A nanobody against a rhodanese domain from Azoarcus

Our starting design was a nanobody of 125 residues, modelled with all three CDR loops against a rhodanese domain-containing protein from Azoarcus. Every structure and outcome here was computed, and none was checked by experiment.

The target: MDDAIAAVLGRAQGRAREGAYGYCGSLTPAEAWAVMEARPQAKLVDIRAWQECALVGHVPGAFEIEFRRFPDWTPAPEFVAEVSARLARGDLILLLGRTTGRADEAGRVLAGEGFRQVYIVLEGFEGEADAEGRRIVNGWRQAGLPWYQT

The starting nanobody: EVQLLESGGGLVQPGGSLRLSCAASGRIVSDLDFGWFRQAPGKGREFVATILVDYGKTYYGDSVKGRFTISRDNSKNTAYLQMNSLRAEDTAVYYCAAFYDGGFNYGNEKVYTYWGQGTQVTVSS

Modelled complex:
């Protein structure tokens, strides 16, 4: 189990070295879930706008901290302060966006602020749309991982 | 970080055509929505067109509907603006712009995170 998770994190780190991410790595949704199950101290941070969480769905146990605000996607000025208030610089942090783009941006921001173990979740909560606009291609929900709507 | 490189601007006669290109490079560029804005001398930026990554949904400013067509080639991470039936009032610097997770506030330049340096289009007889 620990060897398997070390391999998962090693692959995630390899992706970051190849892509020059500026943070530790990227994980598929299934890999992120496996890390969370094996490492109860891992912190999933959902960086979507509160409207997205409220209307599209929540991940149980996630820290919900907006990176960009709906509807203009302006940067949330308190993002780093809120992460710092709730998480330590050494925490294992997994960032979840709608897709991959905002998580990548947030990951670079947190690494630049001294967070040492930042990973992003590839594909995000919703994943890609197909040719007809359906969210059935990839992502947290399509992977069958836990989520709820209120 | 994402960088956008415009090309294809130039001098054209009224009624002529030009095709602009905007090539995206960097990380996670396959998820970008693309837009074009233009700025005539002494004026603010005006929305021209947007194409979303999601099923290629397109939107146009009123002044260019029916004359301009935005498209994208996802294999090259490139957006195109085909400009037909050009008029003198289309003279402007044209800017490519991009953002993630958009779709409904596409006419507001503040939504766009990344911007090219612009390419000049001049329509004169």
């Amino acid at each position: 189990m620990d060897d398997a998770i070390a391999a998962v994190l090693g692959r995630a780190q390899g992706r970051a070295r190849e892509g020059a991410y500026g943070y530790c790595g990227s994980l598929t949704p299934a890999e992120a879930w496996a890390v969370m199950e094996a490492r109860p101290q891992a912190k999933l941070v959902d960086i979507r706008a509160w409207q997205e969480c409220a209307l599209v769905g929540h991940v149980p146990g996630a820290f919900e901290i907006e990176f960009r605000r709906f509807p203009d996607w302006t940067p949330a000025p308190e993002f780093v302060a809120e992460v710092s208030a709730r998480l330590a610089r050494g925490d294992l942090i997994l960032l979840l966006g709608r897709t991959t783009g905002r998580a990548d941006e947030a990951g670079r921001v947190l690494a630049g602020e001294g967070f040492r173990q930042v990973y992003i979740v590839l594909e995000g909560f919703e994943g890609e749309a197909d040719a007809e606009g359906r969210r059935i291609v990839n992502g947290w929900r399509q992977a069958g991982l836990p989520w709820y709507q209120t | 970080e994402v960088q956008l490189l415009e090309s294809g601007g130039g001098l054209v006669q009224p009624g002529g055509s030009l095709r602009l290109s905007c090539a995206a490079s960097g990380r996670i560029v396959s998820d970008l929505d693309f837009g074009w804005f233009r700025q005539a001398p002494g004026k603010g930026r005006e929305f021209v067109a947007t194409i979303l990554v999601d099923y290629g949904k397109t939107y146009y400013g009123d002044s260019v509907k029916g004359r301009f067509t935005i498209s994208r080639d996802n294999s090259k991470n490139t957006a195109y603006l085909q400009m037909n039936s050009l008029r003198a009032e289309d003279t402007a610097v044209y800017y490519c712009a991009a953002f993630y997770d958009g779709g409904f506030n596409y006419g507001n330049e503040k939504v766009y995170t990344y911007w090219g340096q612009g390419t000049q289009v001049t329509v004169s007889s």

Residues are numbered sequentially along each chain, not by an antibody scheme. In CDR1, Arg27 paired with the target's Asp104, and Ile28 lay beside it. In CDR2, Asp54 paired with the target's Arg135. CDR3 set Tyr100 against a target helix and Asp101 against the target's Arg102, then ran along the target loop from Phe70 to Asp72. Each mutant was compared with its parent, the best design up to that point.

After the change of Asn105 to Asp, predicted affinity was much lower. The amide had hydrogen-bonded to the target's Asp72, whereas the acid only grazed Pro71, and the binder's Asn108 lost its bond to Asp72 too. Facing one carboxylate with another probably caused repulsion.

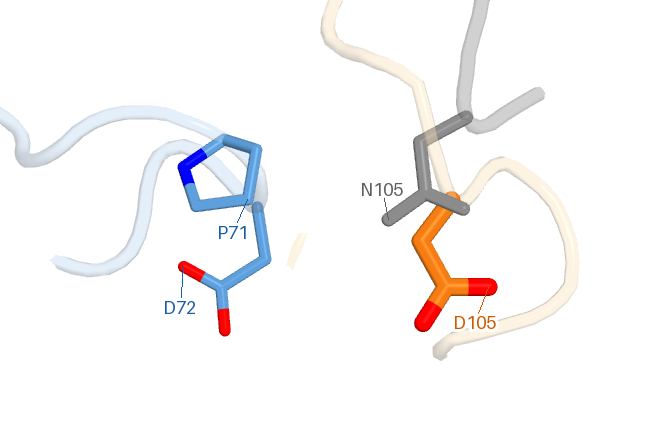
Asn105 to Asp near the target's Pro71 and Asp72, with the old side chain gray, the new one orange and target residues blue. The close-ups each come from a single predicted structure, whose polar contacts are dashed; the text goes by what most predictions agree on, which may be fewer bonds.

We then changed Asp31 to Asn, and what followed was a severe impairment of predicted binding. Asp31 had only brushed the target's Thr99 to Gly101, and Asn made no lasting contact. The binder's Ile28 also left the target, suggesting that CDR1 rearranged, but the direct contacts hardly explained so large a loss.

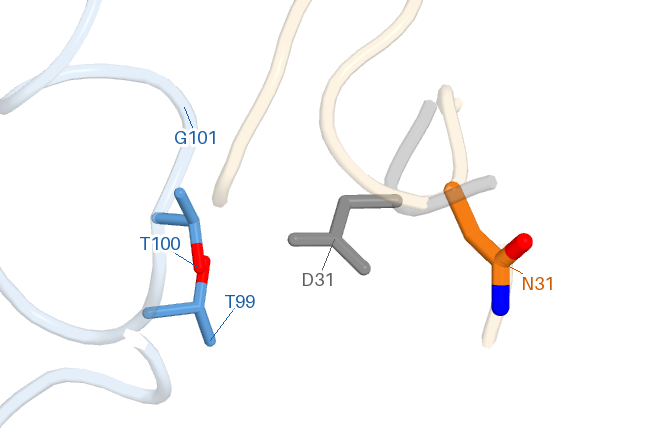
Asp31 to Asn, with the target's Thr99, Thr100 and Gly101.

Swapping Tyr100 to Gln gave a far weaker binder in the model. The ring had rested on the target's helical Gly101 and Glu105. Gln found hydrogen bonds to the target's Thr99 and nearby backbone, but these apparently could not replace a broad, flat face.

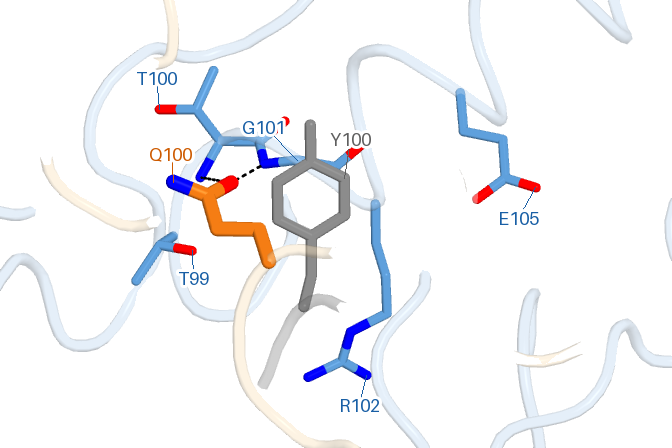
Tyr100 to Gln, with the target's Thr99 to Arg102 and Glu105.

Arg27 to Leu, compared with the parent, produced much looser predicted binding. Arg had lain against the target's Tyr21, hydrogen-bonded to Tyr23 and formed a salt bridge with Asp104. Leu, shorter and uncharged, kept none of this, and the nanobody settled into a different position.

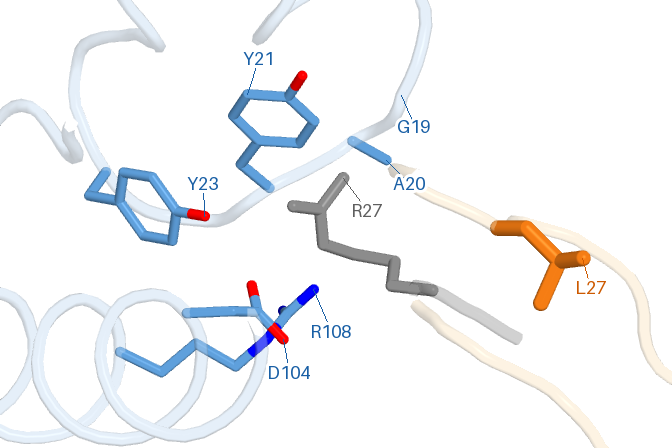
Arg27 to Leu, with the target's Tyr21, Tyr23, Asp104 and Arg108.

Tyr100 to Leu was likely a major setback. The model could no longer place the nanobody reliably, so there were no new contacts to read. A greasy side chain alone seemed no substitute for the ring over the target's Gly101.

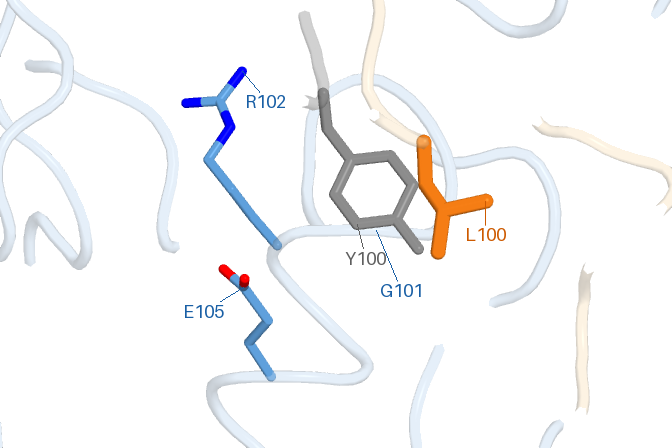
Tyr100 to Leu, with the target's Gly101, Arg102 and Glu105.

The model suggested that Ile28 to Leu together with Thr113 to Asn left affinity lower than before. Leu kept Ile's contacts with the target's Thr100 and Asp104, and Asn hydrogen-bonded to Arg68 and Glu105, which Thr had only skimmed. These contacts did not explain the loss, and neither change could be singled out.

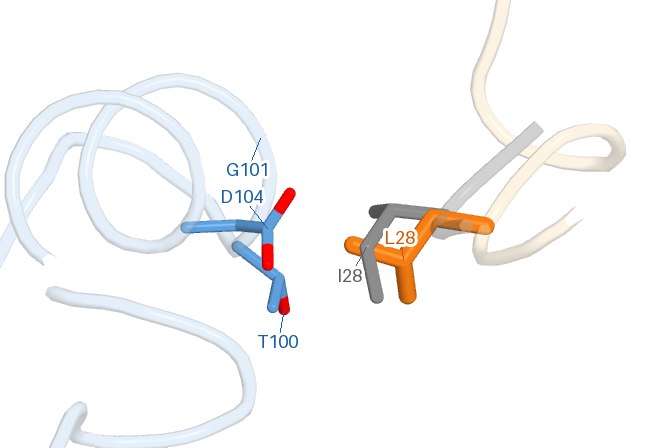
Ile28 to Leu, with the target's Thr100, Gly101 and Asp104.

With Asp101 to Lys, predicted affinity fell steeply, and no dependable complex emerged. Asp had nestled against the target's Arg98 and Arg102, forming a salt bridge with the latter and a hydrogen bond to Thr99. Lys presumably removed that attraction and brought a positive charge to an already positive patch.

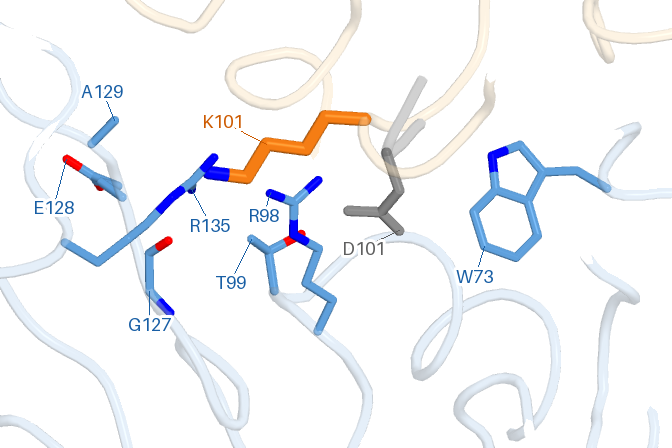
Asp101 to Lys, laid onto the parent's pose, with the target's Arg98, Thr99 and Arg135.

Next came Arg27 to Tyr with Asp31 to Lys, and predicted binding was badly impaired. Tyr leaned on the target's Gly19 and Tyr21 but could not reproduce the salt bridge to Asp104. Lys lost Asp31's light contacts, and the nanobody moved. Both positions had already proved sensitive, so either change might have been responsible.

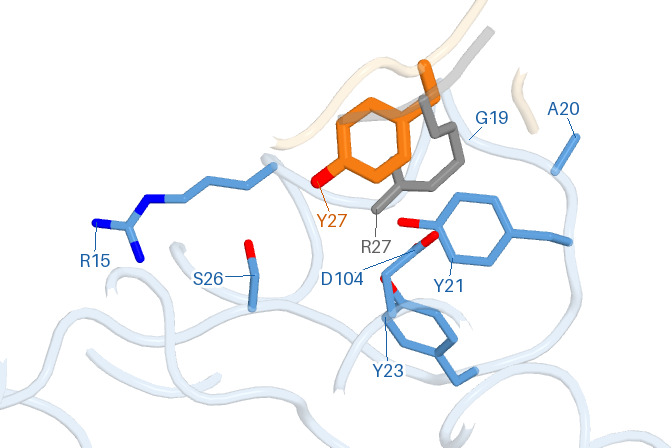
Arg27 to Tyr, with the target's Gly19, Tyr21, Tyr23 and Asp104.

Swapping Asp54 to Trp and Asn105 to His left a much weaker binder by prediction, with no trustworthy placement. The pair removed both the acid that met the target's Arg135 and the amide that met its Asp72. Lost polar partners or added bulk could have mattered at either site.

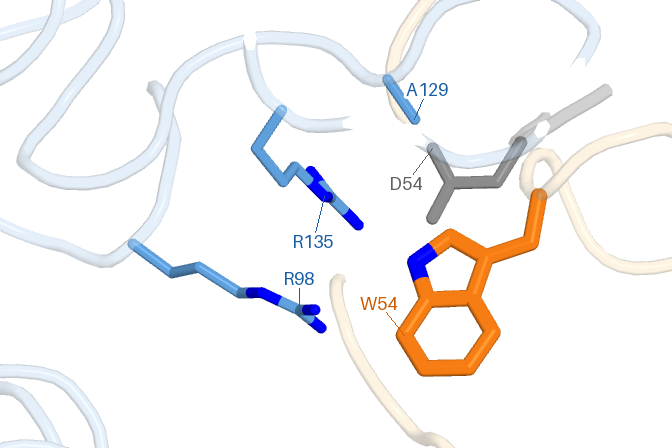
Asp54 to Trp, with the target's Arg98, Ala129 and Arg135.

Asp101 to Pro produced far looser modelled binding than the parent, and the docking was again uncertain. Proline restricts the backbone, but what it shared with Lys was the missing carboxylate. That pointed to the pairing with the target's Arg102 as the common loss.

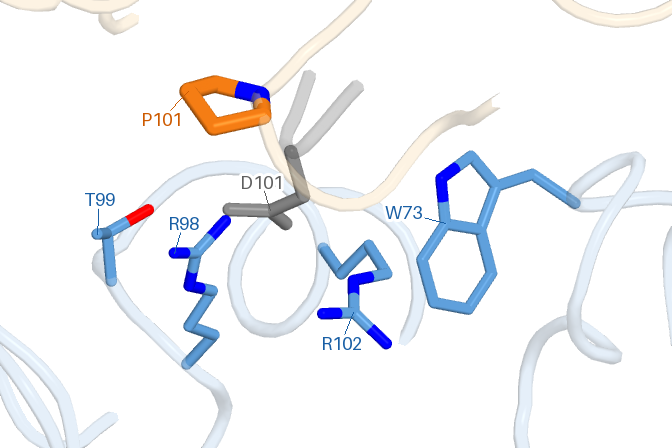
Asp101 to Pro, laid onto the parent's pose, with the target's Trp73, Arg98, Thr99 and Arg102.

Asn108 to Lys with Thr113 to Ser was likely a setback. Asn108 had hydrogen-bonded to the target's Asp72, yet Lys, despite its complementary charge, found no stable partner. Ser gained a hydrogen bond to the target's Arg68, but the two effects could not be separated.

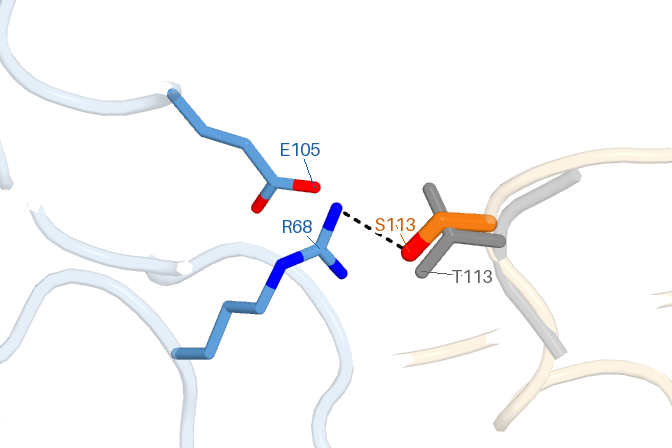
Thr113 to Ser, with the target's Arg68 and Glu105.

The model suggested that Gly102 to Leu left affinity higher than before. Gly had only grazed the target's Trp73 and Arg98, and Leu likewise just brushed Trp73. Elsewhere, the binder's Phe99 came against the target's Arg68 and Trp73, while Asp101 and Tyr100 gave up some contacts. The benefit may have been indirect, with Leu restraining a flexible loop. This mutant became the parent.

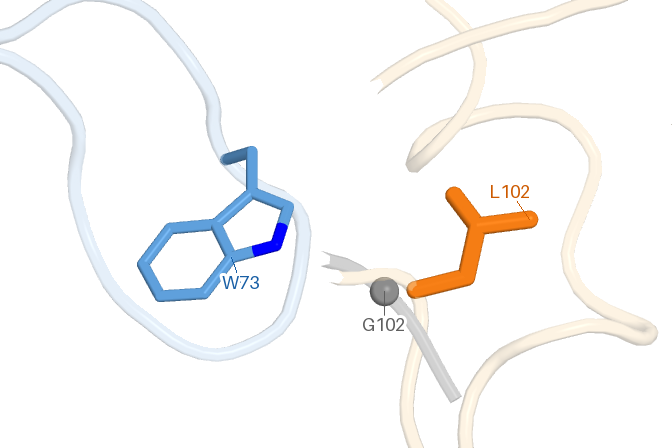
Gly102 to Leu, with the target's Trp73.

After Asp54 to Gly on this new parent, predicted affinity was much lower. The salt bridge to the target's Arg135 and the contact with Ala129 vanished, and the binder's Tyr55 came away from Ala131. The acid appeared to anchor CDR2, although glycine's flexibility may also have hurt.

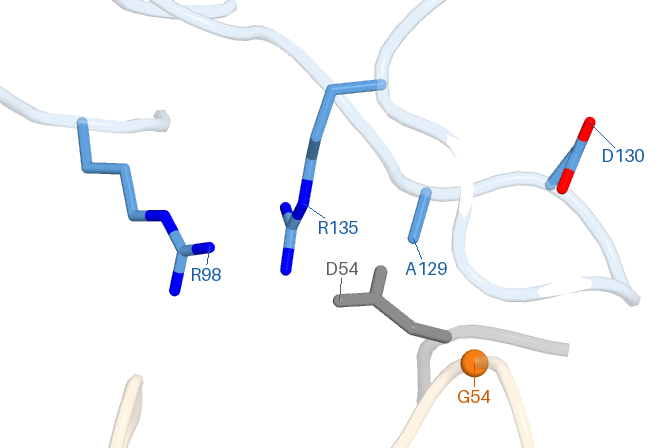
Asp54 to Gly, with the target's Arg98, Ala129, Asp130 and Arg135.

We changed Tyr100 to Ile, and predicted binding suffered heavily, with no credible arrangement of the complex. Gln, Leu and Ile had now all fallen short. A glycine leaves a helix surface open, and a flat ring probably covered the target's Gly101 better than any of them.

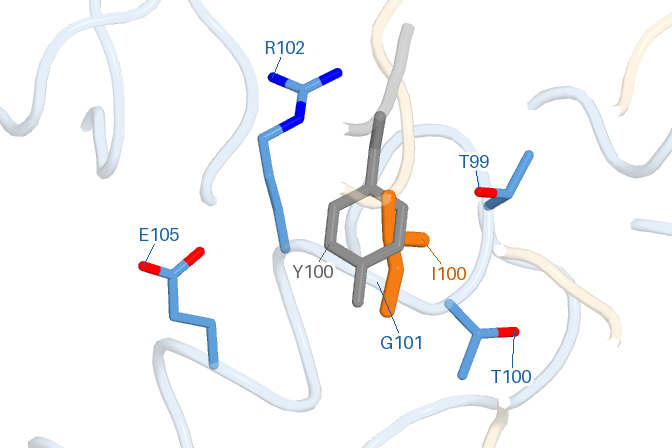
Tyr100 to Ile, with the target's Thr99 to Arg102 and Glu105.

Swapping Arg27 to Val gave a far weaker binder in the model. Val lost the contacts with the target's Tyr21, Tyr23 and Asp104, though the binder's Ile28 moved onto Tyr21. Arg's reach and charge seemed worth having, even close to the target's positive Arg108.

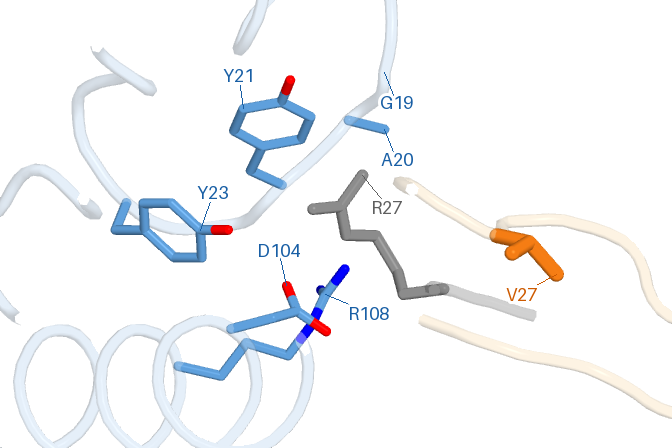
Arg27 to Val, with the target's Tyr21, Tyr23, Asp104 and Arg108.

Ile28 to Phe with Gly103 to Tyr produced tighter predicted binding than the parent. Phe kept Ile's contacts with the target's Thr100 and Asp104, gave up Gly101, and extended to Tyr21, Ile120 and Leu122, a hydrophobic patch suited to a ring. Gly103 had made no lasting contact, whereas Tyr lay against the target's Glu52, Phe70 and Arg98 and hydrogen-bonded to Glu52, Arg98 and Glu126. Either change could have supplied the gain, and both were carried into the new parent.

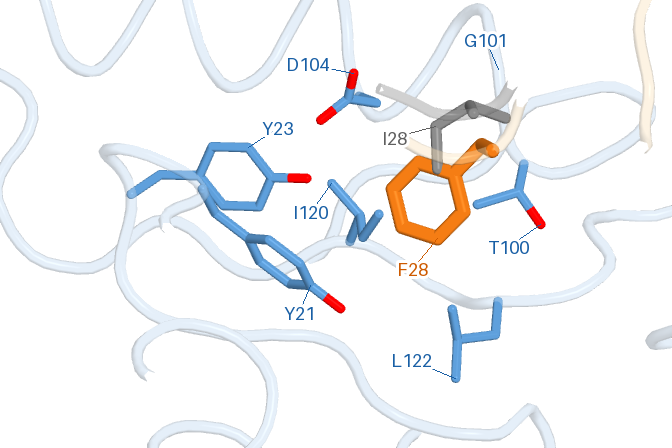
Ile28 to Phe, with the target's Tyr21, Thr100, Asp104, Ile120 and Leu122.

Lys110 to Asn with Val111 to His was likely a step backward. Lys had lain along the target's Asp72, which Asn scarcely reached. His hydrogen-bonded to the backbone of the target's Pro71 and stayed on Asp72, but lost Val's contact with Trp73. Removing a positive charge near an acid, or reducing cover on the indole, could have cost binding.

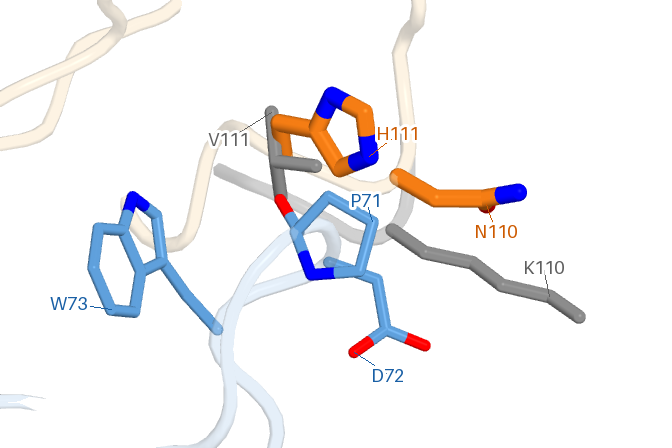
Lys110 to Asn and Val111 to His, with the target's Pro71, Asp72 and Trp73.

The model suggested that Tyr103 to Phe left affinity lower than before. The ring still met the target's Glu52 and Phe70 and now also Trp73, but the hydrogen bonds to Glu52, Arg98 and Glu126 were gone. Since only the hydroxyl had been removed, its polar contacts most likely contributed to Tyr's advantage.

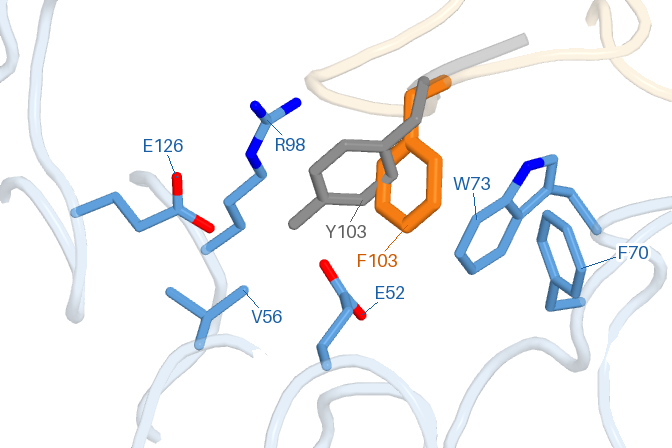
Tyr103 to Phe, with the target's Glu52, Phe70, Trp73, Arg98 and Glu126.

The best design overall therefore carried Ile28 to Phe, Gly102 to Leu and Gly103 to Tyr. It was predicted to bind far better than the start, with a confidently modelled interface.

Its sequence: EVQLLESGGGLVQPGGSLRLSCAASGRFVSDLDFGWFRQAPGKGREFVATILVDYGKTYYGDSVKGRFTISRDNSKNTAYLQMNSLRAEDTAVYYCAAFYDLYFNYGNEKVYTYWGQGTQVTVSS

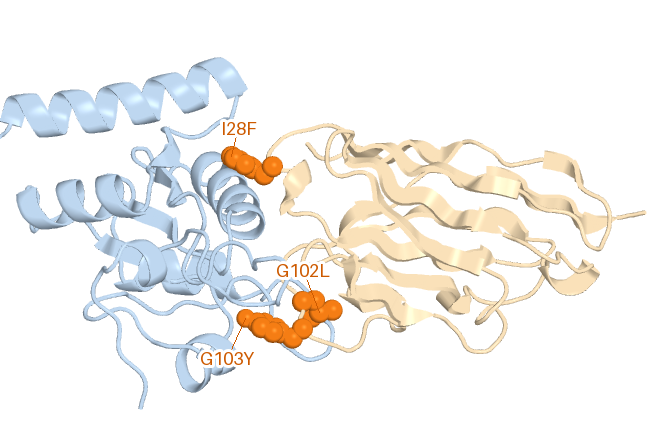
The final complex, with the target pale blue, the binder pale orange and the side chains that differ from the start as orange spheres.

So what did this target want from a binder? The predictions favored complementary charges across the site: the binder's Arg27 for the target's Asp104, Asp54 for its Arg135, and Asp101 for its Arg102. They favored an aromatic ring at binder position 100 over the target's helix, and at 103 a tyrosine whose hydroxyl could reach the target's Glu52, Arg98 and Glu126. In the binder they also preferred Leu to Gly at 102, a neutral amide at 105, and Asp at 31 for reasons that stayed unclear. Phe28 on the hydrophobic patch, and Lys110 and Val111 along the target's Asp72 and Trp73, were supported only by paired changes.

The predictions argued against stripping the charged anchors, replacing the ring at 100 with an aliphatic or amide side chain, and placing an acid opposite the target's Asp72. Nor was a new hydrogen bond enough, since several mutants gained one and were still predicted to bind less well.